# An antibody Fv against a Pontibacter STAS/SEC14 domain protein

The starting design is an antibody Fv that spans a helical face and a neighboring strand of its target, a STAS/SEC14 domain-containing protein from Pontibacter. All structures and binding changes here are computed predictions, not measurements.

Target sequence: MHLASQHNFQLQTVYEDEYLKVEIDEKQSFIYVEWYKHPSSDKFRQLFQKLAAITIDNKIEYWLSDARAIHYLEFSDQNWLLQTVAPLLKKSTLKKFARVTTKEGLALMDATRIYSGIEQQRDFEVKTKFELFISKEAALDWLYDGDYH

Starting Fv: VH: DVQLQESGPSLVKPSQTLSLTCSVTGDSVDSNFWSWIRKFPGNRLEYMGYVFDERIKYYNPSLKSRISITRDTSKNQYYLDLNSVTTEDTATYYCANLGLQYWGQGTLVTVSA VL: DIVLTQSPATLSVTPGNSVSLSCRASQSVSVMLHWYQQKSHESPRLLIKYVSRRLSGIPSRFRGRGRGTRFRLSINSVETEDFGMYFCQQGYQLPLTFGGGTKLEIK

This is the structural model for those sequences.
């Protein structure tokens, strides 16, 4: 099923390599990231910095990450995200971040630690809502339910 | 709409520090990545670096020991300091966002004795 | 650093004719290749980002294509306002780098 046909997206590929594809729809303030395979820590950090820069520069409000190919993130990478991503999200327009993972990925709890850590930072004004899903359809429904508390 | 404007001296002597200011309107300096770029005589463009905050910065390795990019959120400005300049630093200097979509008008800085 | 090589250095054209400008990268930059126009005494103007995405207000006669290491900017039916310098720029890795430029001038 093609993502664009589901929600009338007009997606433009803005980056692709052997690890992921990144597409955006500027009019809907939407970024879609499809992970193909798990990168090394160094490559993961480079890619996530690139994703953050794209998100900020394009004033993205909704992020869908299909991360079913991503395994458990090492603690050092989890800590790097908390230390690096939280300041960026504090200053961003990002309203909702949805990660699609596997049932096994839910059990590993790495994303939950990162999300809880970001939300608990008293570094003020991180208003982004984070949720985990096992299907893209459920994630898209949540992103576009209109609930922006 | 985002607008950027460079200001600073047009003439700097060798061995001194080149200091430029970028004033940002239409966006907060605190909410984006902000860059400096320069264009040498002969149309060669060089990316110099960016600042996001006090911790998240990048400097082109060709300039690393000489360059500093800082910001002042209360004035909505960010700054370039380039130490120990030579005549080879004569260029038009631009401020821009990281995506290089919004540019200042550029300011020519001549380094000469 | 990723080197971007633009050719030709100068392209002379009569208005109404079409041209194609080349940009070659020393290594793959995926689709993170952007095109700028710079007229005399002006700052660079972003025309096309991510190879083919025209910014708002850019005429449809400007078209980009390519992927990886080879990219082209086409201008169909060149108009007098199109003369100036054209640069490609890669956003794939730091430092961001620019091509040496192509000067588009009236024949």
């Amino acid at each position: 099923m093609h993502l664009a046909s589901q929600h009338n997206f007009q997606l433009q590929t803005v980056y692709e390599d052997e690890y992921l594809k990144v597409e955006i729809d500027e009019k809907q303030s939407f970024i879609y990231v499809e992970w193909y395979k798990h990168p090394s820590s160094d490559k993961f950090r480079q890619l996530f910095q690139k994703l953050a820069a794209i998100t900020i520069d394009n004033k993205i409000e909704y992020w869908l990450s299909d991360a079913r190919a991503i395994h458990y993130l090492e603690f050092s990478d989890q800590n790097w995200l908390l230390q690096t991503v939280a300041p960026l999200l504090k200053k961003s327009t990002l309203k909702k971040f949805a990660r699609v993972t596997t049932k096994e990925g839910l059990a590993l709890m790495d994303a939950t630690r990162i999300y809880s850590g970001i939300e608990q930072q008293r570094d003020f004004e991180v208003k982004t809502k984070f949720e985990l899903f096992i299907s893209k359809e459920a994630a898209l429904d949540w992103l576009y339910d209109g609930d922006y508390h | 709409d985002v607008q950027l404007q460079e200001s600073g001296p047009s003439l700097v002597k060798p061995s001194q520090t080149l200091s430029l200011t970028c004033s940002v309107t239409g966006d907060s300096v605190d909410s984006n990545f902000w860059s400096w770029i320069r264009k040498f005589p002969g149309n060669r463009l060089e990316y110099m670096g960016y600042v996001f905050d006090e911790r998240i910065k990048y400097y082109n390795p060709s300039l690393k020991s000489r360059i500093s990019i800082t910001r002042d959120t209360s004035k909505n400005q960010y700054y370039l300091d380039l130490n120990s300049v030579t005549t080879e630093d004569t260029a038009t200097y631009y401020c821009a966002n990281l995506g290089l979509q919004y540019w200042g008008q550029g300011t020519l800085v001549t380094v000469s004795a | 650093d990723i080197v971007l090589t633009q050719s030709p250095a100068t392209l002379s054209v009569t208005p109404g004719n079409s041209v194609s400008l080349s940009c070659r990268a020393s290594q793959s930059v995926s689709v993170m290749l952007h095109w700028y126009q710079q007229k005399s005494h002006e700052s660079p103007r972003l025309l096309i980002k991510y190879v083919s995405r025209r910014l708002s207000g850019i005429p449809s006669r400007f078209r980009g294509r390519g992927r990886g290491t080879r990219f082209r900017l086409s201008i169909n039916s060149v108009e007098t306002e199109d003369f100036g310098m054209y640069f490609c720029q890669q956003g794939y890795q730091l430092p961001l780098t620019f091509g040496g430029g192509t000067k588009l001038e009236i024949k």

Numbering is sequential along each chain. The heavy chain covers the helices: its Phe33, Phe52 and Ile56 gather around target Leu88, while its Asp27, Asp30 and Asn97 pair with target Lys59, Lys91 and Asp57, respectively. The light chain lies along target Gln12 to Glu16, and its Lys49 and Arg53 form salt bridges with target Glu26.

## The helical face

The model suggests that mutating heavy-chain Leu98 to Tyr raises affinity for the target. In CDR-H3, the leucine only grazes target Ala53, whereas the tyrosine rests against both Ala53 and Asp57. Its longer ring with a polar tip plausibly suits this partly charged surface. Although some contacts elsewhere are lost, including two hydrogen bonds to the target backbone, this candidate becomes the running best.

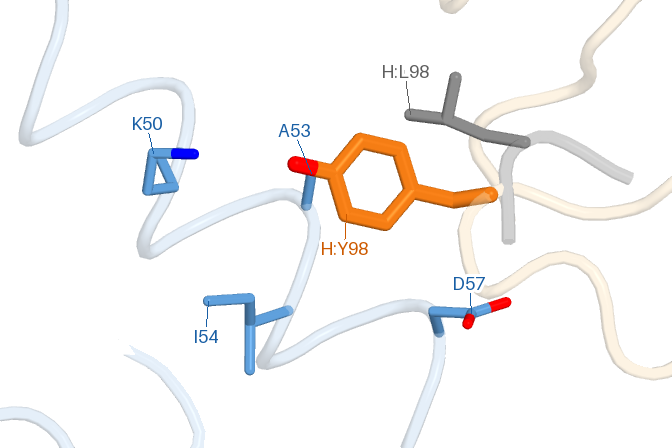
Heavy-chain Leu98 to Tyr near target Ala53 and Asp57, with the old side chain gray, the new one orange and target residues blue. Dashes in these pictures mark polar contacts in a single prediction; only those that persist from model to model count as bonds in the text.

With heavy-chain Phe52 to Leu and light-chain Gly91 to Ser, binding is expected to fall sharply relative to the running best. The CDR-H2 leucine keeps target Leu88 and Lys91 but no longer reaches target Ile56. The CDR-L3 serine gains a backbone hydrogen bond to target Lys50, and polar contacts appear elsewhere. Lost hydrophobic packing may outweigh these gains, though neither mutation is tested alone.

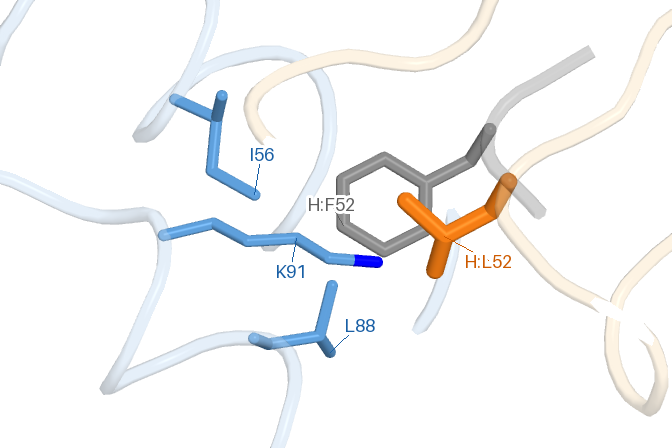
Heavy-chain Phe52 to Leu near target Ile56, Leu88 and Lys91.

For this binder, heavy-chain Tyr98 to Lys is predicted to hinder binding severely. No reliable pose emerges. Lysine could in principle pair with target Asp57, but a flexible, charged side chain is probably a poor substitute for a ring lying over Ala53.

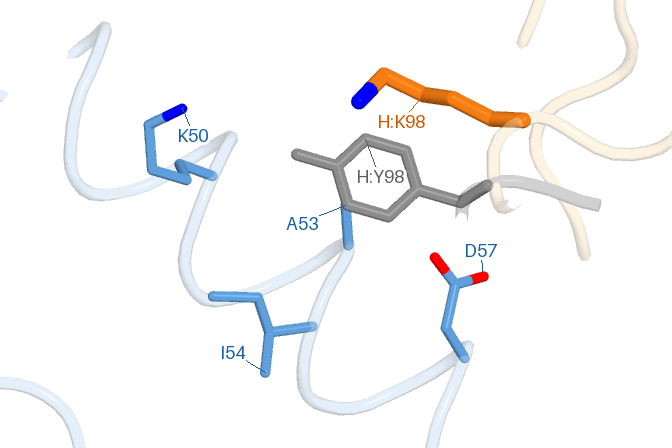
Heavy-chain Tyr98 to Lys near target Ala53 and Asp57.

For the binder carrying heavy-chain Asn32 to Gly and light-chain Leu94 to Met, modelled association is favored over the running best. The CDR-H1 asparagine touches target Ile56 and hydrogen-bonds to Asp57, while glycine merely brushes Ile56. Neither residue at light-chain 94 holds a steady contact, although nearby Tyr92 gains one with target Asp17. The contacts do not readily explain the improvement. Both mutations are carried forward.

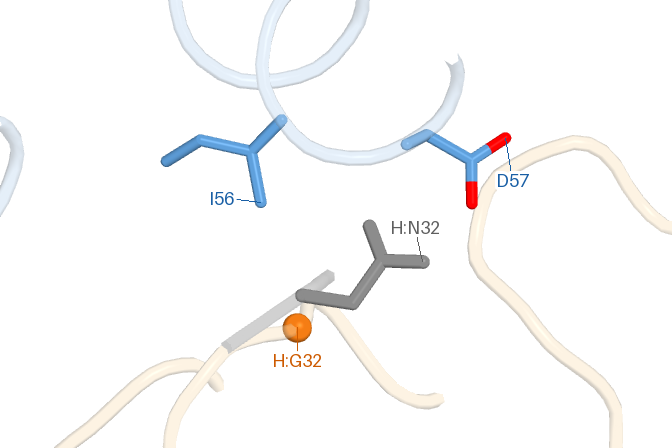
Heavy-chain Asn32 to Gly near target Ile56 and Asp57.

## The strand and the Lys91 edge

Heavy-chain Ser31 to Asp with light-chain Met32 to Leu seems, in the prediction, to hurt binding badly. The CDR-H1 serine lies against target Lys91, but aspartate makes only glancing contact with Lys91 and Ile56 and forms no salt bridge. The CDR-L1 leucine retains methionine's contacts with target Val14 and Tyr15. Crowding a second acid beside heavy-chain Asp30 may be costly, as may the branched leucine.

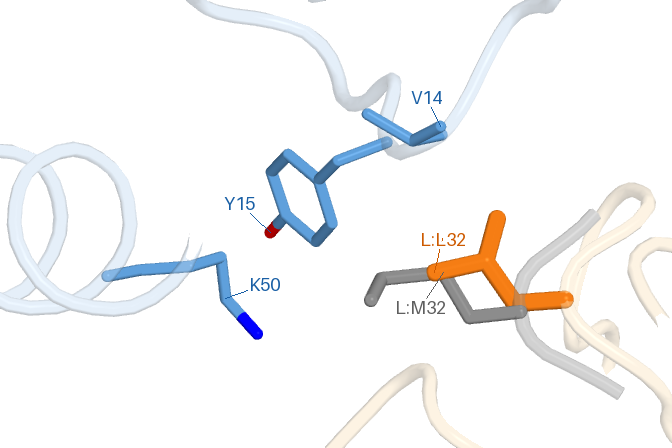
Light-chain Met32 to Leu near target Val14 and Tyr15.

The model suggests that heavy-chain Phe33 to Leu with light-chain Tyr50 to Thr leaves affinity far lower. The phenylalanine covers target Ala53, Ile56 and Leu88, and the CDR-L2 tyrosine covers target Gln12 and Val14. Removing a ring from each half of the interface yields no dependable pose, and the cost cannot be divided between them.

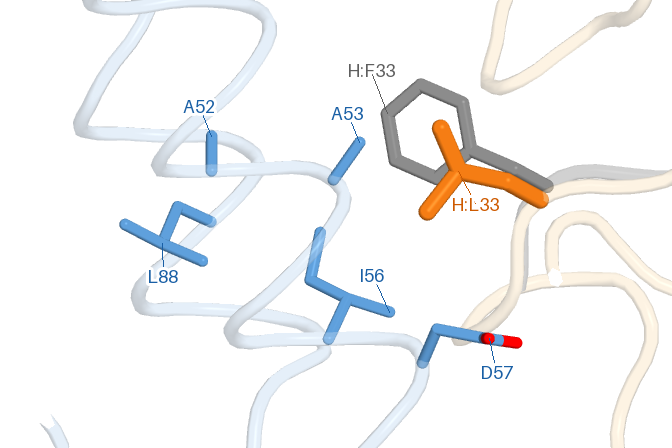
Heavy-chain Phe33 to Leu near target Ala53, Ile56 and Leu88.

Once heavy-chain Asp30 to Thr and Ile56 to Gly are introduced, binding is expected to decrease greatly. Threonine cannot reproduce the salt bridge to target Lys91, and glycine has no side chain to lay on target Leu88. Either loss could matter, and the complex is not placed with confidence.

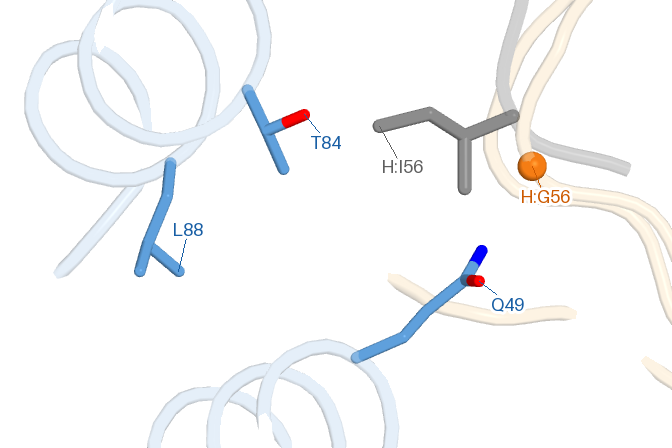
Heavy-chain Ile56 to Gly near target Gln49, Thr84 and Leu88.

Light-chain Tyr50 to Leu, on its own, is predicted to hinder binding strongly. Leucine still touches target Gln12 and Val14, and heavy-chain Tyr50 even gains a hydrogen bond to target Gln49. The contacts alone do not account for the drop; a flat aromatic face may fit the strand better than a branched side chain.

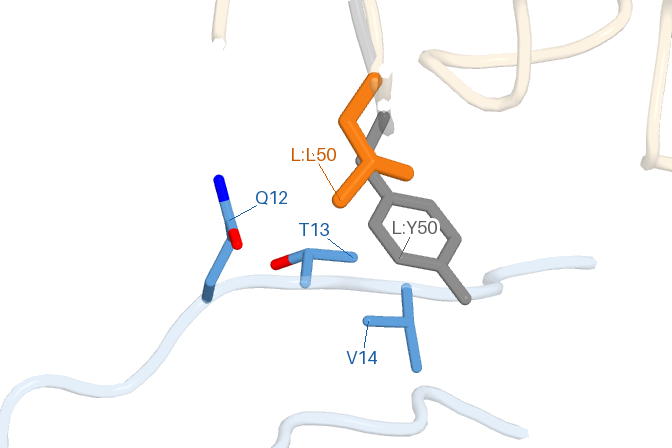
Light-chain Tyr50 to Leu near target Gln12, Thr13 and Val14.

## CDR-H2 and CDR-L1

With heavy-chain Ile56 to Leu, computed association is on par with the running best. Leucine keeps target Leu88 and also reaches Gln49 and Thr84. Touching more residues brings no evident benefit here, and isoleucine stays.

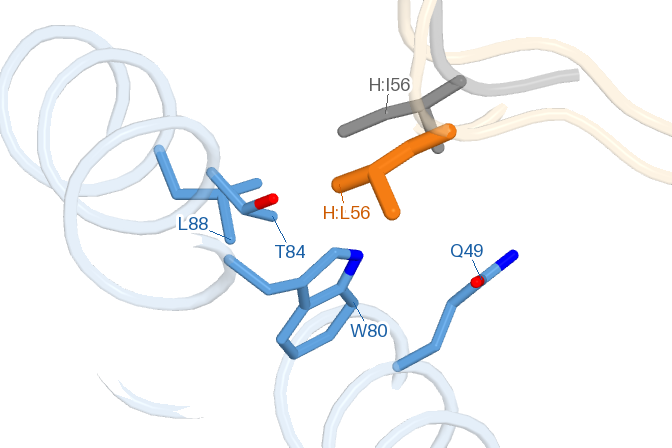
Heavy-chain Ile56 to Leu near target Gln49, Thr84 and Leu88.

Light-chain Ser30 to Ile appears to hurt modelled binding considerably. The serine makes only slight contact with target Glu16, yet the candidate has no trustworthy pose. A bulky, nonpolar side chain may be hard to accommodate beside this acidic part of the strand.

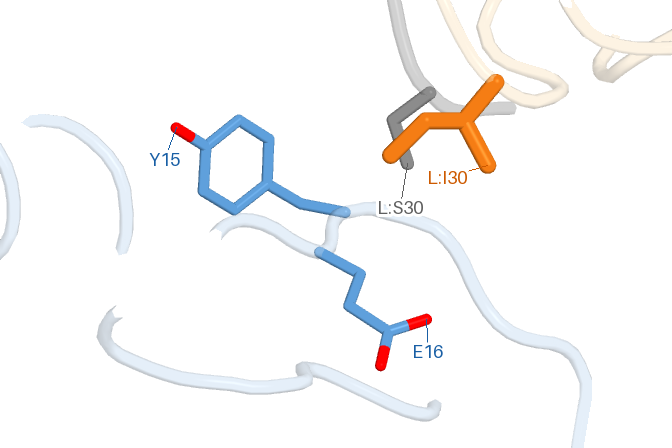
Light-chain Ser30 to Ile near target Tyr15 and Glu16.

The model suggests that heavy-chain Arg55 to Gly together with Ile56 to Gly leaves affinity much lower. The arginine skims target Gln83 and Pro87, and the isoleucine sits on Leu88; neither glycine keeps a steady contact. Uncovering Leu88 is a likely cost, and adjacent glycines may also loosen CDR-H2.

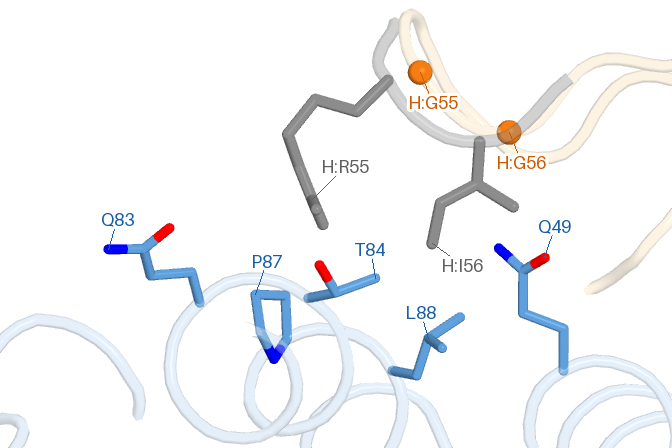
Heavy-chain Arg55 to Gly and Ile56 to Gly near target Gln83, Pro87 and Leu88.

With heavy-chain Ile56 to Phe and light-chain Ser30 to Gly, binding is expected to increase. Phenylalanine reaches target Gln49, Thr84 and Leu88, as leucine does, but its broader ring may fill the site better. The glycine gives up a marginal contact with target Glu16. Elsewhere, heavy-chain Ser31 gains a hydrogen bond to the backbone of target Lys91, while light-chain packing against target Gln12 and Asp17 diminishes. Neither mutation can be credited alone, and both enter the running best.

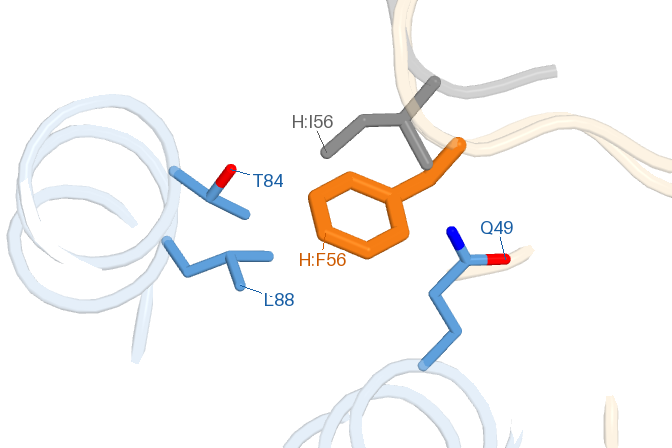
Heavy-chain Ile56 to Phe near target Gln49, Thr84 and Leu88.

For this binder, heavy-chain Arg55 to Gly with Gln101 to Lys is predicted to hinder binding. The arginine now hydrogen-bonds to the backbone of target Gln83 and leans on Pro87, and glycine does neither. Position 101 in CDR-H3 has no steady contact before or after, while light-chain Arg53 loses a hydrogen bond to target Gln12. The lost contacts or the new lysine could be responsible.

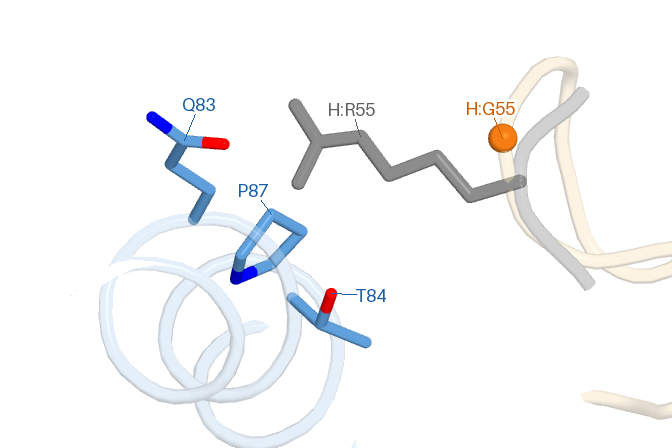
Heavy-chain Arg55 to Gly near target Gln83, Thr84 and Pro87.

## The heavy-chain aromatic contacts

For the binder carrying heavy-chain Phe33 to Val and Arg55 to Gly, predicted association is about level with the running best. Valine keeps target Ala53 and Ile56 but loses Ala52, and glycine just grazes Thr84. Heavy-chain Ser31 also loses its hydrogen bond to target Lys91. Neither the ring nor the arginine thus appears indispensable, which cautions against blaming Gly55 alone for the preceding result. The running best is unchanged.

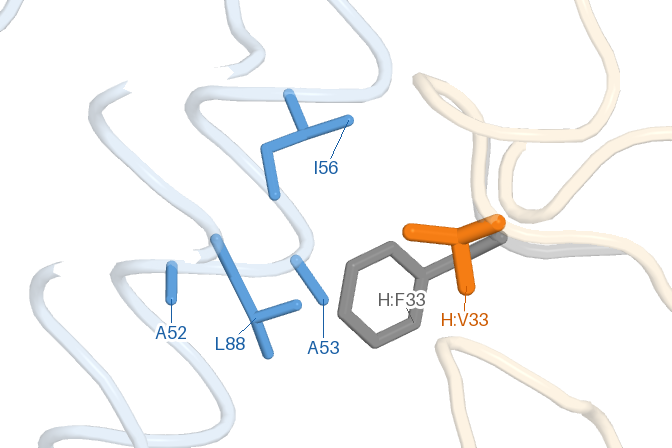
Heavy-chain Phe33 to Val near target Ala52, Ala53 and Ile56.

Heavy-chain Phe33 to Trp with light-chain Val31 to Ile seems to hurt computed binding severely. Both enlarge residues already touching the target, the first at Ala52, Ala53 and Ile56 and the second at Thr13. Overcrowding at either site is plausible, but there is no credible pose in which to check it.

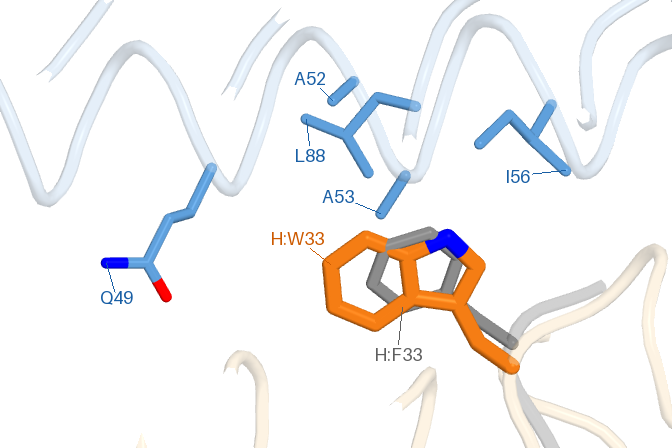
Heavy-chain Phe33 to Trp near target Ala52, Ala53 and Ile56.

The model suggests that heavy-chain Tyr98 to Asp with light-chain Lys49 to His leaves affinity far lower. The pose is too uncertain to interpret. Aspartate would replace the ring over target Ala53 with a like charge beside Asp57, and the shorter, mostly neutral histidine would probably forfeit the framework salt bridge to target Glu26.

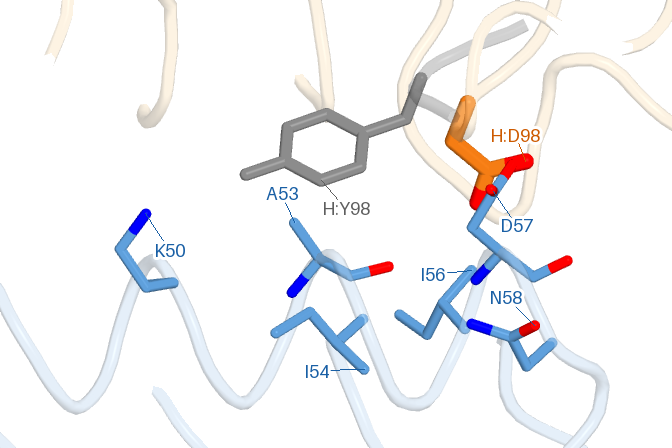
Heavy-chain Tyr98 to Asp near target Ala53 and Asp57, with the variant laid onto the earlier design's pose.

Once heavy-chain Phe52 to Arg and Phe56 to Pro are introduced, binding is expected to drop steeply. The original rings both meet target Leu88, and no convincing pose is found without them. Arginine would bring positive charge to a hydrophobic patch beside target Lys91, and proline may distort the loop.

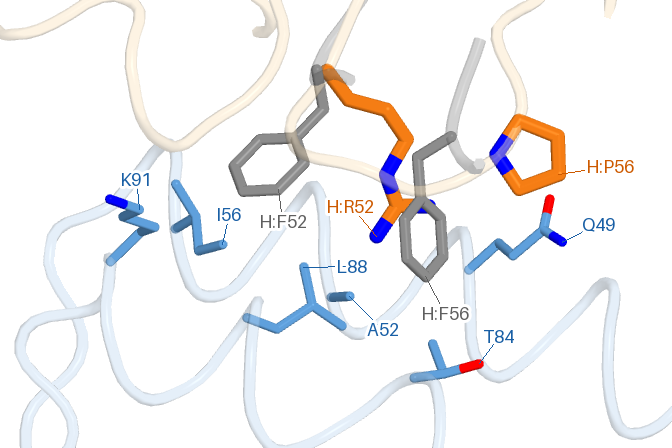
Heavy-chain Phe52 to Arg and Phe56 to Pro near target Ile56, Leu88 and Lys91, with the variant laid onto the earlier design's pose.

## What the target wants from a binder

The best design overall carries heavy-chain Asn32 to Gly, Ile56 to Phe and Leu98 to Tyr, with light-chain Ser30 to Gly and Leu94 to Met. It is predicted to bind far better than the start, with moderate confidence in the modelled interface.

Final Fv: VH: DVQLQESGPSLVKPSQTLSLTCSVTGDSVDSGFWSWIRKFPGNRLEYMGYVFDERFKYYNPSLKSRISITRDTSKNQYYLDLNSVTTEDTATYYCANYGLQYWGQGTLVTVSA VL: DIVLTQSPATLSVTPGNSVSLSCRASQSVGVMLHWYQQKSHESPRLLIKYVSRRLSGIPSRFRGRGRGTRFRLSINSVETEDFGMYFCQQGYQMPLTFGGGTKLEIK

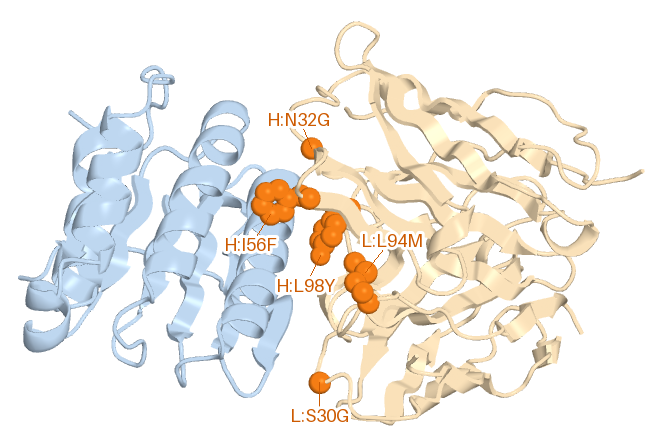
The whole final complex, with the target pale blue, the binder pale orange and side chains that differ from the start as orange spheres.

On the helices, the predictions favor aromatic cover. Heavy-chain Tyr98 over target Ala53 and Asp57 has the most direct support. Heavy-chain Phe52 and Phe56 around target Leu88 are also favored, though on evidence from paired mutations. Heavy-chain 33 accepts phenylalanine or, alongside Gly55, valine.

On the strand, the predictions favor light-chain Tyr50 against target Gln12 and Val14, and a small residue at light-chain 30. The best design also retains light-chain Met32 and Tyr92 against target Tyr15, and salt bridges from heavy-chain Asp27 and Asp30 and light-chain Lys49 to target Lys59, Lys91 and Glu26, although their separate contributions are untested.

The clearest things to avoid are lysine at heavy-chain 98, leucine at light-chain 50 and isoleucine at light-chain 30. More tentatively, the predictions disfavor aspartate at heavy-chain 31 or 98, leucine or tryptophan at 33, leucine or arginine at 52, and glycine or proline at 56.